Researcher: The target is a Fic family protein from Prosthecobacter sp., possibly just one domain of it.
Target: MAATDQVGDQVSDQVKALLKCLAKQPLTALACMKKLGLAHRPTFRKNYLQPALDAGLIERTLPDKPNSSLQKYRHSAKP
Starting binder: MSEKLKKLAKIAKKDAMEDAEEKVEDMHKKLSKKSDKELEKGAKEGFKEREMEFLEVFKEEMSKKERKEMREFMRKNLKPKYVEYIKKKAKQ

Here is the predicted structure of the unmutated complex.
Amino acid sequence: MAATDQVGDQVSDQVKALLKCLAKQPLTALACMKKLGLAHRPTFRKNYLQPALDAGLIERTLPDKPNSSLQKYRHSAKP
Amino acid sequence: MSEKLKKLAKIAKKDAMEDAEEKVEDMHKKLSKKSDKELEKGAKEGFKEREMEFLEVFKEEMSKKERKEMREFMRKNLKPKYVEYIKKKAKQ
Repeated sequence: MAATDQVGDQVSDQVKALLKCLAKQPLTALACMKKLGLAHRPTFRKNYLQPALDAGLIERTLPDKPNSSLQKYRHSAKP
Repeated sequence: MSEKLKKLAKIAKKDAMEDAEEKVEDMHKKLSKKSDKELEKGAKEGFKEREMEFLEVFKEEMSKKERKEMREFMRKNLKPKYVEYIKKKAKQ
């Protein structure tokens, strides 16, 4: 039996897609949405962004200013 | 405006207005304490950042001429709506 086929990442496909989006550099929400083909910020926030943040998989580059127009997201330093 | 640019303009408008809704929802208490002048200044600065971000994110979708046309559209048609939305909703 292959050692890897039972214990996989428990994150949704949507969160996995967001993680791939952010692999090269931090991006704003709009940049992520464009790469993901999304047009609706509430859908992106609810189904992609917040779950990834809640899981600790990504972090804000400006945590002190959560609503900043300059906000970007990146992979967490400690996955 | 071309059909491509009309499509991008709809995206720009939706993104800007959904951003404004999110900001007001998340920061209403702080914004409600600001004067109209302070709200207007902050909203104008915020829109400038959104304009720059949109043009950069969609840069490869537009020629140089099309980016100039889109910038003018955003400043003329979207910026006032964004600013007025924040000023109005901050006081509700």
Every structure, contact and verdict on binding here is computed; none is measured. The starting binder is the first template. Take E49M/F58L, both in the binder's helix 2. E49 lies against the target's S69 and L70, and F58 against its L30 and K34. Is this mutant predicted to be affinity-enhancing, affinity-reducing or neutral?

Modeller: Affinity-reducing, by a large predicted margin, so the template stays. The model finds no dependable placement for either new side chain. M49 gives up a charge and L58 an aromatic ring, but with the edits made together, neither can be blamed alone.

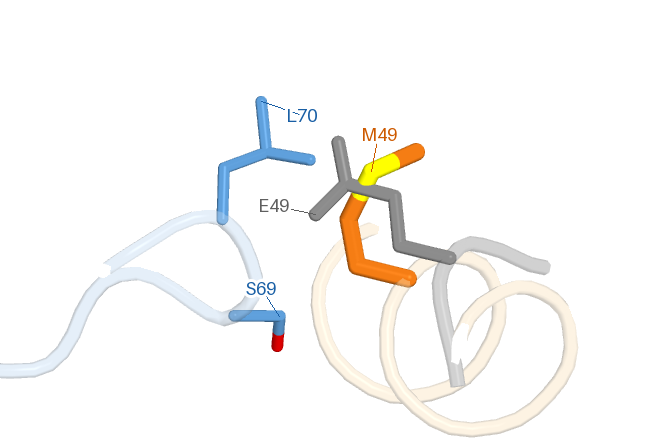
E49M in close-up, with the old side chain in gray, the new one in orange and the target's S69 and L70 in blue. These views use one predicted model apiece and draw its polar contacts as dashes; a bond that most other predictions lack is treated as absent in the text.

Researcher: Next, D15N/E53D. D15, in helix 1, packs against the target's L30 and forms a salt bridge with R41. E53, in helix 2, hydrogen-bonds to T28 and packs on T28 and L30. Would predicted binding suffer?

Modeller: No, it would improve, and both edits enter the template. N15 still packs on L30 but trades the salt bridge for a hydrogen bond to R41. D53 keeps all of E53's contacts. Elsewhere, the binder's D26 loses a salt bridge with R45 and M27 its packing on N67, so the contacts don't explain the gain.

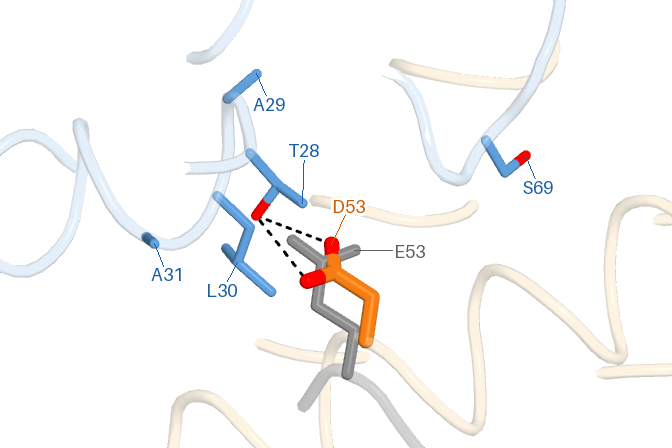
E53D in close-up, with the target's T28, A29, L30, A31 and S69.

Researcher: Now E22R, in helix 1. E22 packs on the target's R41 and R45 and makes a salt bridge with R41. Does the edit make this a weaker binder, by prediction?

Modeller: Yes, much weaker, and the template is unchanged. R22 gets no reliable position against the target. The likely reason is charge: an acid that suits two arginines becomes a third positive group beside them.

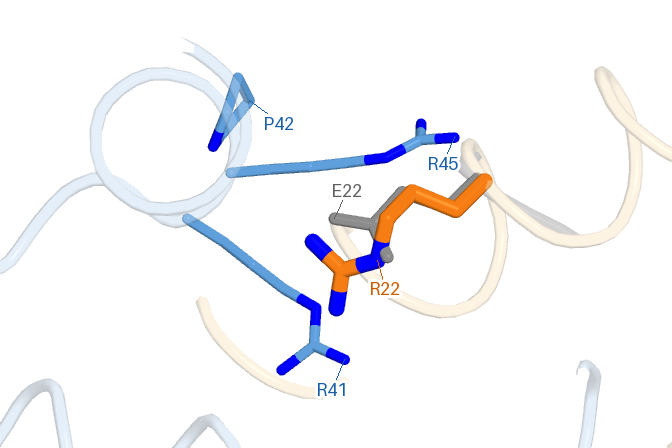
E22R laid onto the earlier design's pose, with the target's R41, P42 and R45.

Researcher: Then E49V/E61D, both in helix 2. E49's side chain hydrogen-bonds to the backbone of the target's S69 and packs on S69 and L70. E61 packs on K34 and forms a salt bridge with it. Is this mutant predicted to bind worse than the template?

Modeller: No, about the same, so neither edit is kept. V49 holds the packing but loses the hydrogen bond; D61 holds the salt bridge but loses the packing. The binder's R50 gains a hydrogen bond to the backbone of S69, while D19 and E22 stop packing on R41. The new bond may offset some of the losses.

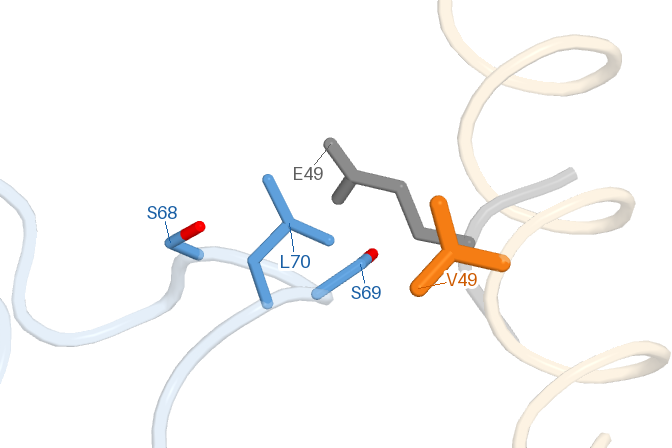
E49V in close-up, with the target's S68, S69 and L70.

Researcher: K14F is next. K14, in helix 1, packs on the target's H40. What is the predicted consequence for binding?

Modeller: Reduced binding, so K14 remains. F14 makes no lasting contact with the target. R50 now packs on S69, but D19 loses its packing on R41 and E49 its hydrogen bond to the backbone of S69. An aromatic ring that finds no partner probably offers little in return for the lysine.

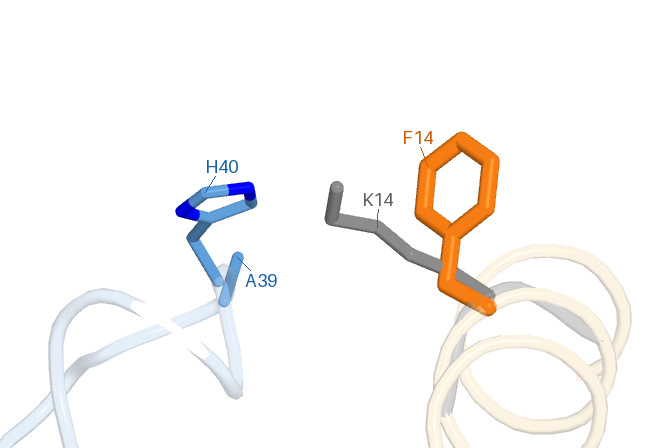
K14F in close-up, with the target's A39 and H40.

Researcher: What about M52Q, in helix 2? M52 has no consistent contact with the target. How would you classify the edit?

Modeller: As affinity-enhancing, by prediction, and Q52 joins the template. It packs on the target's L70. The D26 salt bridge with R45 and M27's packing on N67 return, though E22 loses its packing on R41. The recovered salt bridge may contribute to the gain.

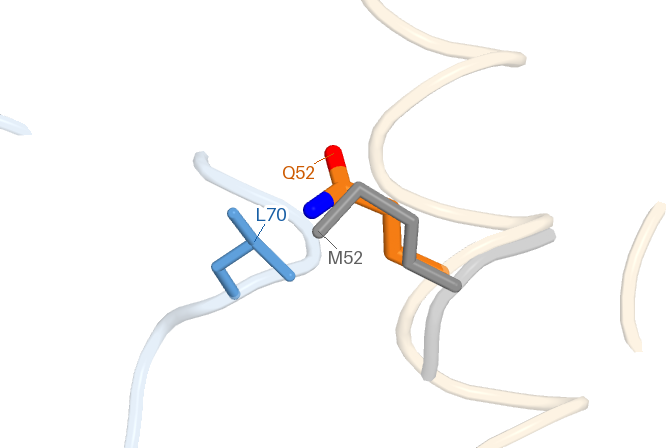
M52Q in close-up, with the target's L70.

Researcher: Now E18N, in helix 1. E18's side chain hydrogen-bonds to the backbone of the target's R41 and packs on R41. Would predicted binding suffer?

Modeller: Yes, it would, so E18 stays. N18 packs on R41 and P42 but no longer makes the hydrogen bond. E22 regains packing on R41, while K14 loses A39. Asparagine is also uncharged, which probably suits a spot beside an arginine less well.

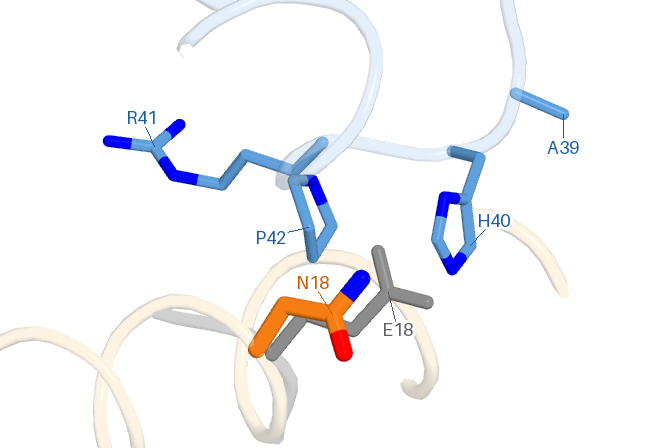
E18N in close-up, with the target's A39, H40, R41 and P42.

Researcher: At the same position, E18I replaces the same hydrogen bond and packing at the target's R41. Does it make a weaker binder?

Modeller: Yes, a far weaker one in the predictions, and the template holds. I18 still packs on R41, but its side chain cannot hydrogen-bond, which probably matters here. D19 also loses its salt bridge with R41 and K14 its packing on A39; E22's added packing on R41 doesn't make up for it.

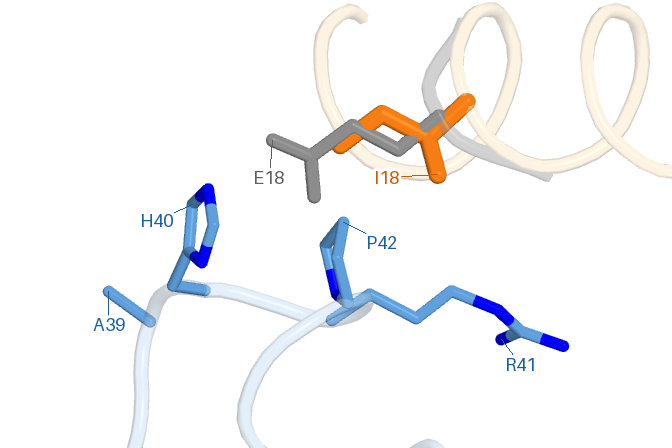
E18I in close-up, with the target's A39, H40, R41 and P42.

Researcher: Consider D53Y, in helix 2. D53 hydrogen-bonds to the target's T28 and packs on T28 and L30. Is the mutant predicted to be worse than the template?

Modeller: Yes, far worse, so D53 stays. The model cannot settle Y53 against the target. A large aromatic ring probably fits poorly where a small acid sat.

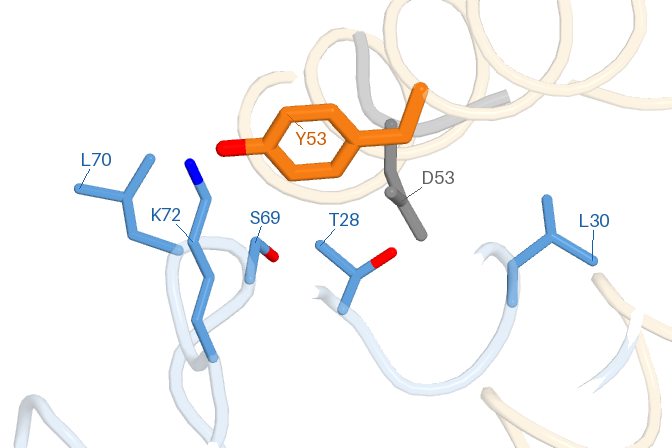
D53Y in close-up, with the target's T28, L30, S69, L70 and K72.

Researcher: Q52N keeps the amide in helix 2 but shortens the side chain. Q52 packs on the target's L70. What is the binding consequence?

Modeller: Essentially unaltered predicted binding; Q52 is retained. N52 has no steady contact with the target, probably because it is shorter. E49 gains packing on S69 but loses hydrogen bonds to S68 and to the backbone of S69. Touching L70 from position 52 therefore seems dispensable.

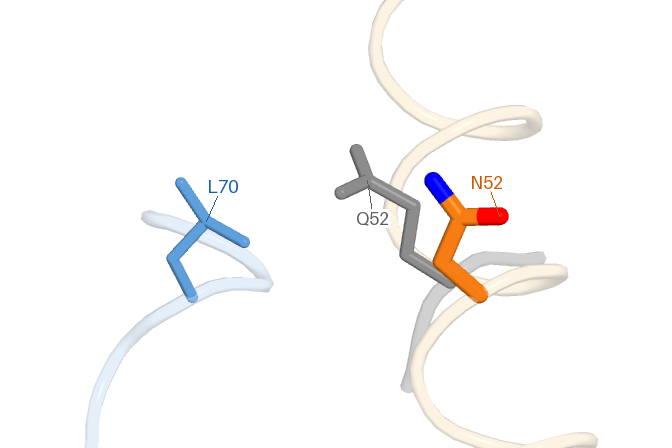
Q52N in close-up, with the target's L70.

Researcher: Next is E18W/D53E. E18, in helix 1, hydrogen-bonds to the backbone of the target's R41 and packs on R41. D53, in helix 2, hydrogen-bonds to T28 and packs on T28 and L30. Enhancing, reducing or neutral?

Modeller: Affinity-reducing, by prediction, so neither edit is kept. W18 packs more widely, on H40, R41 and P42, but loses the hydrogen bond. E53 keeps D53's contacts and adds a hydrogen bond to the backbone of L30. E22 gains packing on R41; K14 loses A39. The lost bond at 18 may weigh most, but the pair doesn't separate the two effects.

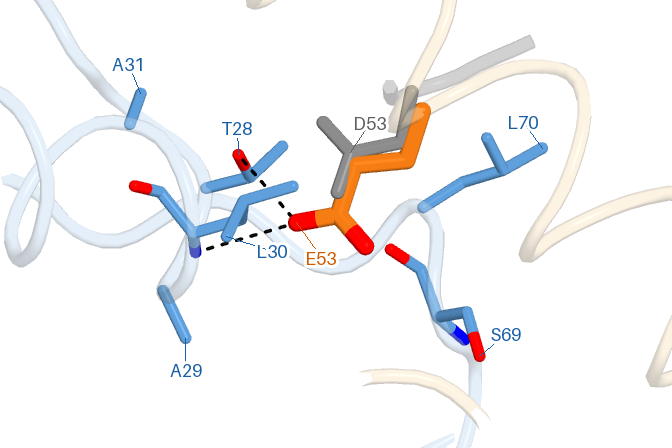
D53E in close-up, with the target's T28, A29, L30, A31, S69 and L70.

Researcher: E61I is another helix 2 edit. E61 packs on the target's K34 and forms a salt bridge with it. Would binding be expected to suffer?

Modeller: Yes, so E61 stays. I61 makes no steady contact, and V57's backbone hydrogen bond to K34 goes too. Farther off, D26 loses its salt bridge with R45 and M27 its packing on N67. Isoleucine has no charge to pair with the lysine, the likeliest reason for the drop.

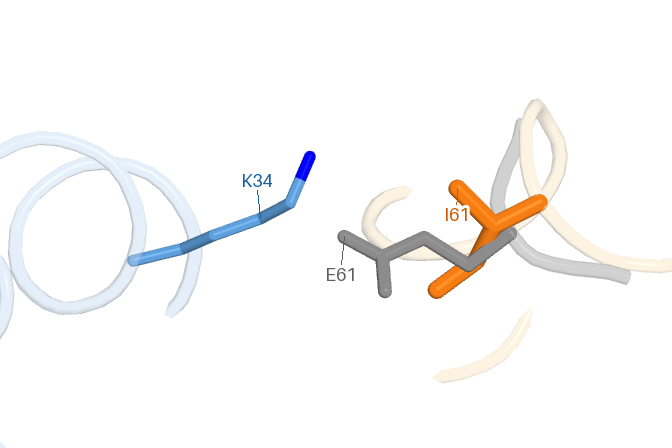
E61I in close-up, with the target's K34.

Researcher: Back in helix 1, E18D shortens the acid that hydrogen-bonds to the backbone of the target's R41 and packs on R41. Is the result a weaker binder?

Modeller: No, predicted binding is about unchanged, and the template keeps E18. D18 retains the hydrogen bond and the packing on R41, and adds packing on P42. The likely reason is that both side chains are acids able to make the same bond.

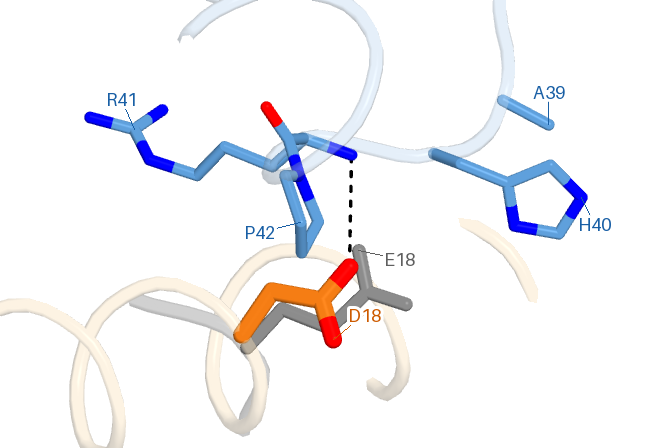
E18D in close-up, with the target's A39, H40, R41 and P42.

Researcher: D53E/E61I changes two helix 2 residues. D53 hydrogen-bonds to the target's T28 and packs on T28 and L30; E61 packs on K34 and pairs with its charge. Is this mutant worse than the template?

Modeller: Yes, far worse in the predictions, so both edits are dropped. Neither new side chain has a trustworthy placement. Losing the charge at 61 probably contributes, since E61I alone also lowers predicted binding. D53E has not been tried alone, so its share is unknown.

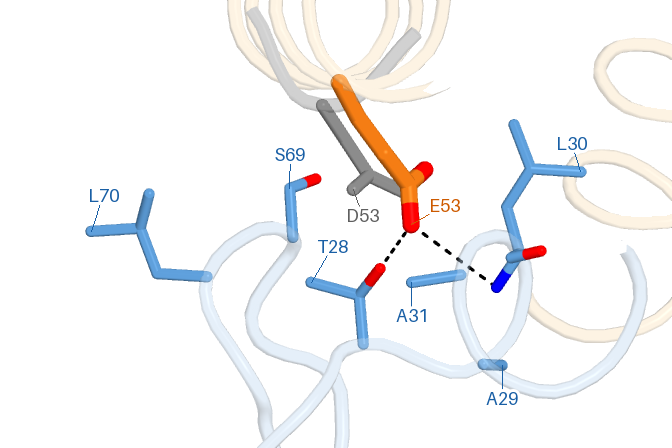
D53E, from the mutant that also carries E61I, with the target's T28, A29, L30, A31, S69 and L70.

Researcher: Now F58Q, in helix 2. F58 packs on the target's L30 and K34. What does the edit do to binding?

Modeller: It greatly reduces it, by prediction, and F58 stays. Q58 has no dependable position at the interface. A polar amide is probably a poor replacement for an aromatic ring against a leucine.

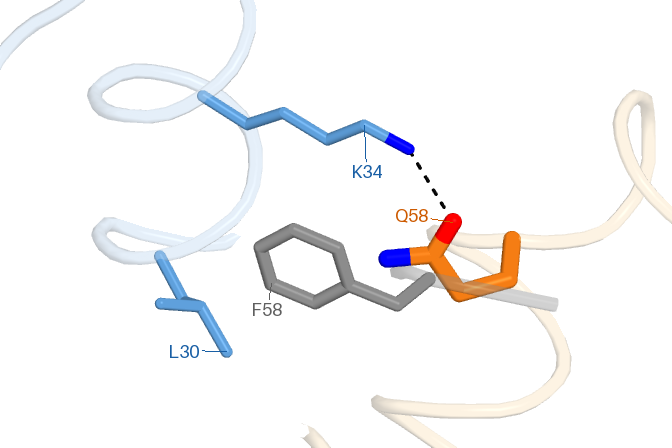
F58Q in close-up, with the target's L30 and K34.

Researcher: Then R50V, also in helix 2. R50 hydrogen-bonds to the target's S69 but sits near R41, which carries the same charge. How is this edit classified?

Modeller: Affinity-enhancing, by prediction, so V50 enters the template. It makes only slight contact with S69. E18 gains packing on H40, and E49 on S68. Relief from the repulsion between two arginines probably outweighs the lost hydrogen bond.

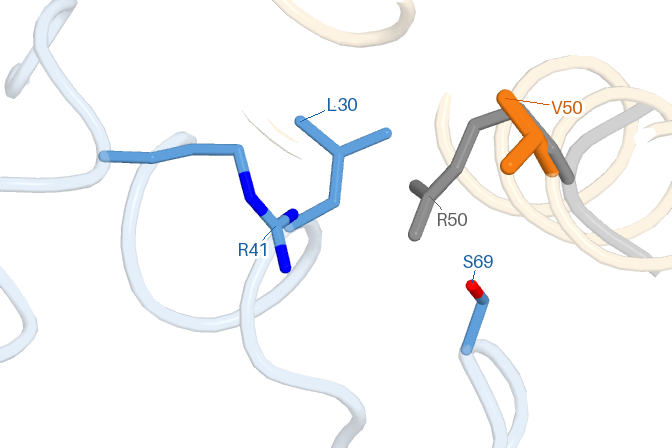
R50V in close-up, with the target's L30, R41 and S69.

Researcher: D19E lengthens an acid in helix 1. D19 forms a salt bridge with the target's R41 and hydrogen-bonds to S69. Would predicted binding suffer?

Modeller: No, it would hold about steady, and D19 is kept. E19 preserves both contacts and adds packing on R41. Around it, K14 swaps its packing on A39 and hydrogen bond to H40 for a hydrogen bond to the backbone of A39, and E18 loses its hydrogen bond to H40. The retained negative charge probably explains the tolerance.

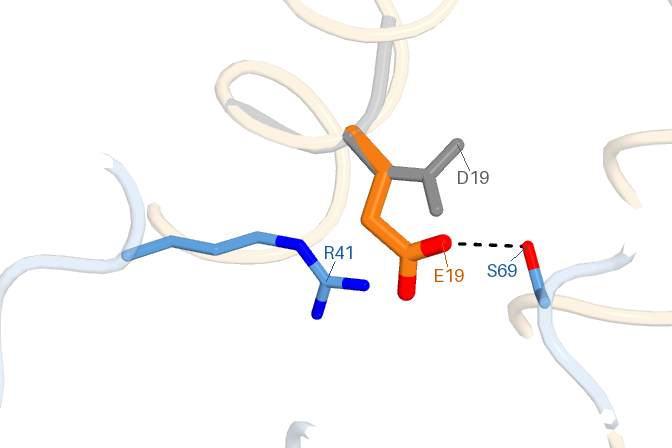
D19E in close-up, with the target's R41 and S69.

Researcher: What of E49R, in helix 2? E49 hydrogen-bonds to the target's S68 and to the backbone of S69, and packs on S68 and L70. Does the edit weaken the binder?

Modeller: Yes, it is predicted to be weaker, so E49 stays. R49 packs only on L70. D26 gains a hydrogen bond to N67, but K23 loses its packing there. The added positive charge may be part of the problem, as this face of the target already holds several.

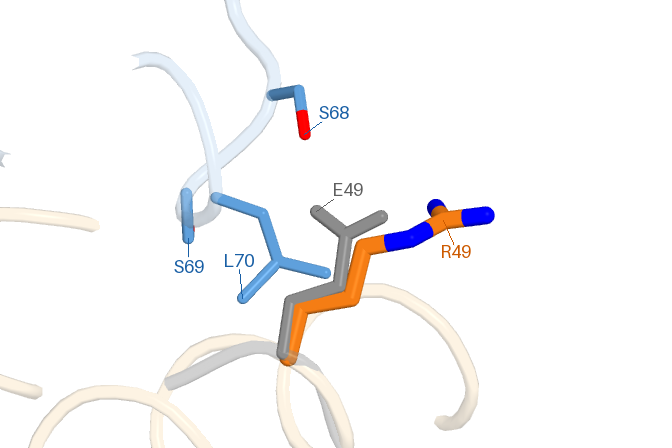
E49R in close-up, with the target's S68, S69 and L70.

Researcher: E18Q/D26Q turns two helix 1 acids into amides. E18 hydrogen-bonds to the target's H40 and to the backbone of R41, and packs on H40, R41 and P42. D26 forms a salt bridge with R45. Is this mutant predicted to be worse than the template?

Modeller: No, about the same, so the template stands. Q18 loses only the bond to H40, while Q26 just grazes R45 and N67. K14 also loses its hydrogen bond to H40, and E49 its packing on S68. The binder's E25 forms a new salt bridge with R45, which may compensate for D26.

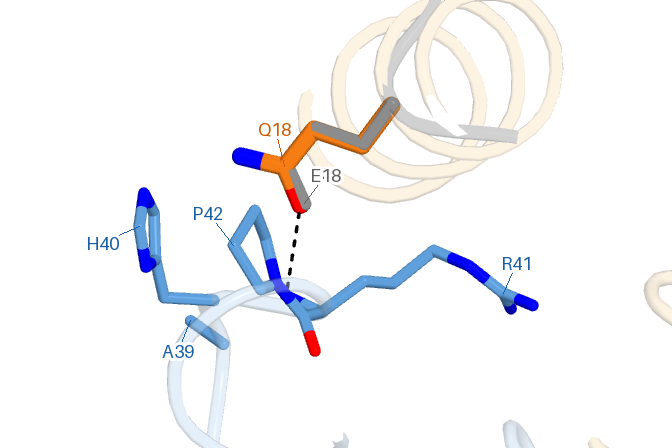
E18Q in close-up, with the target's A39, H40, R41 and P42.

Researcher: Which design comes out best overall?

Modeller: The template as it now stands, with D15N, E53D, M52Q and R50V. Its predicted binding is far better than the starting binder's.
Best design: MSEKLKKLAKIAKKNAMEDAEEKVEDMHKKLSKKSDKELEKGAKEGFKEVEQDFLEVFKEEMSKKERKEMREFMRKNLKPKYVEYIKKKAKQ

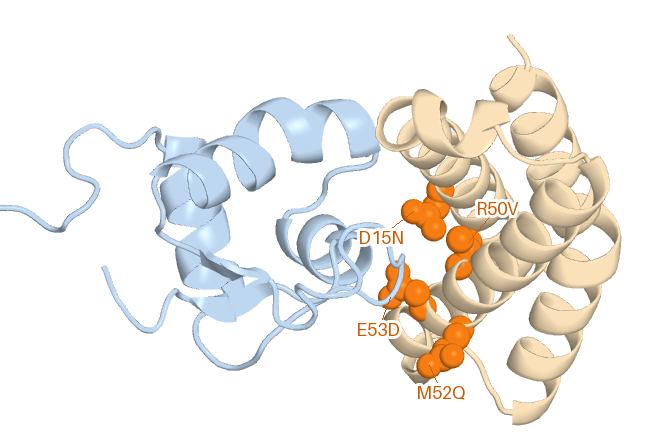
The whole complex, with the target in pale blue, the binder in pale orange and the side chains that differ from the start as orange spheres.

Researcher: So what does this target want from a binder?

Modeller: The predictions favor acids in helix 1 facing the target's R41 and R45. Position 22 should not be made positive, and 19 accepts either acid. Position 18 wants a side chain that can hydrogen-bond to the backbone of R41: glutamate and aspartate serve equally, and glutamine passes alongside D26Q, whereas asparagine and especially isoleucine do poorly. K14 is better left than made phenylalanine.

In helix 2, F58 should stay aromatic against L30 and K34; glutamine fails there, and leucine is suspect but tested only with E49M. F54 and V57 also pack on L30, though neither has been varied. Position 61 wants an acid for K34, and 53 a compact acid near T28, not tyrosine; glutamate at 53 remains unresolved. At 49, glutamate is favored over arginine, while valine is tolerated alongside E61D. At 52, either amide looks acceptable, with glutamine favored over methionine. Position 50, near R41, favors uncharged valine over arginine.

Above all, avoid adding positive charge opposite the target's arginines, and avoid giving up the acid at 61 or the ring at 58. D15N came in only with E53D, so its own worth stays open.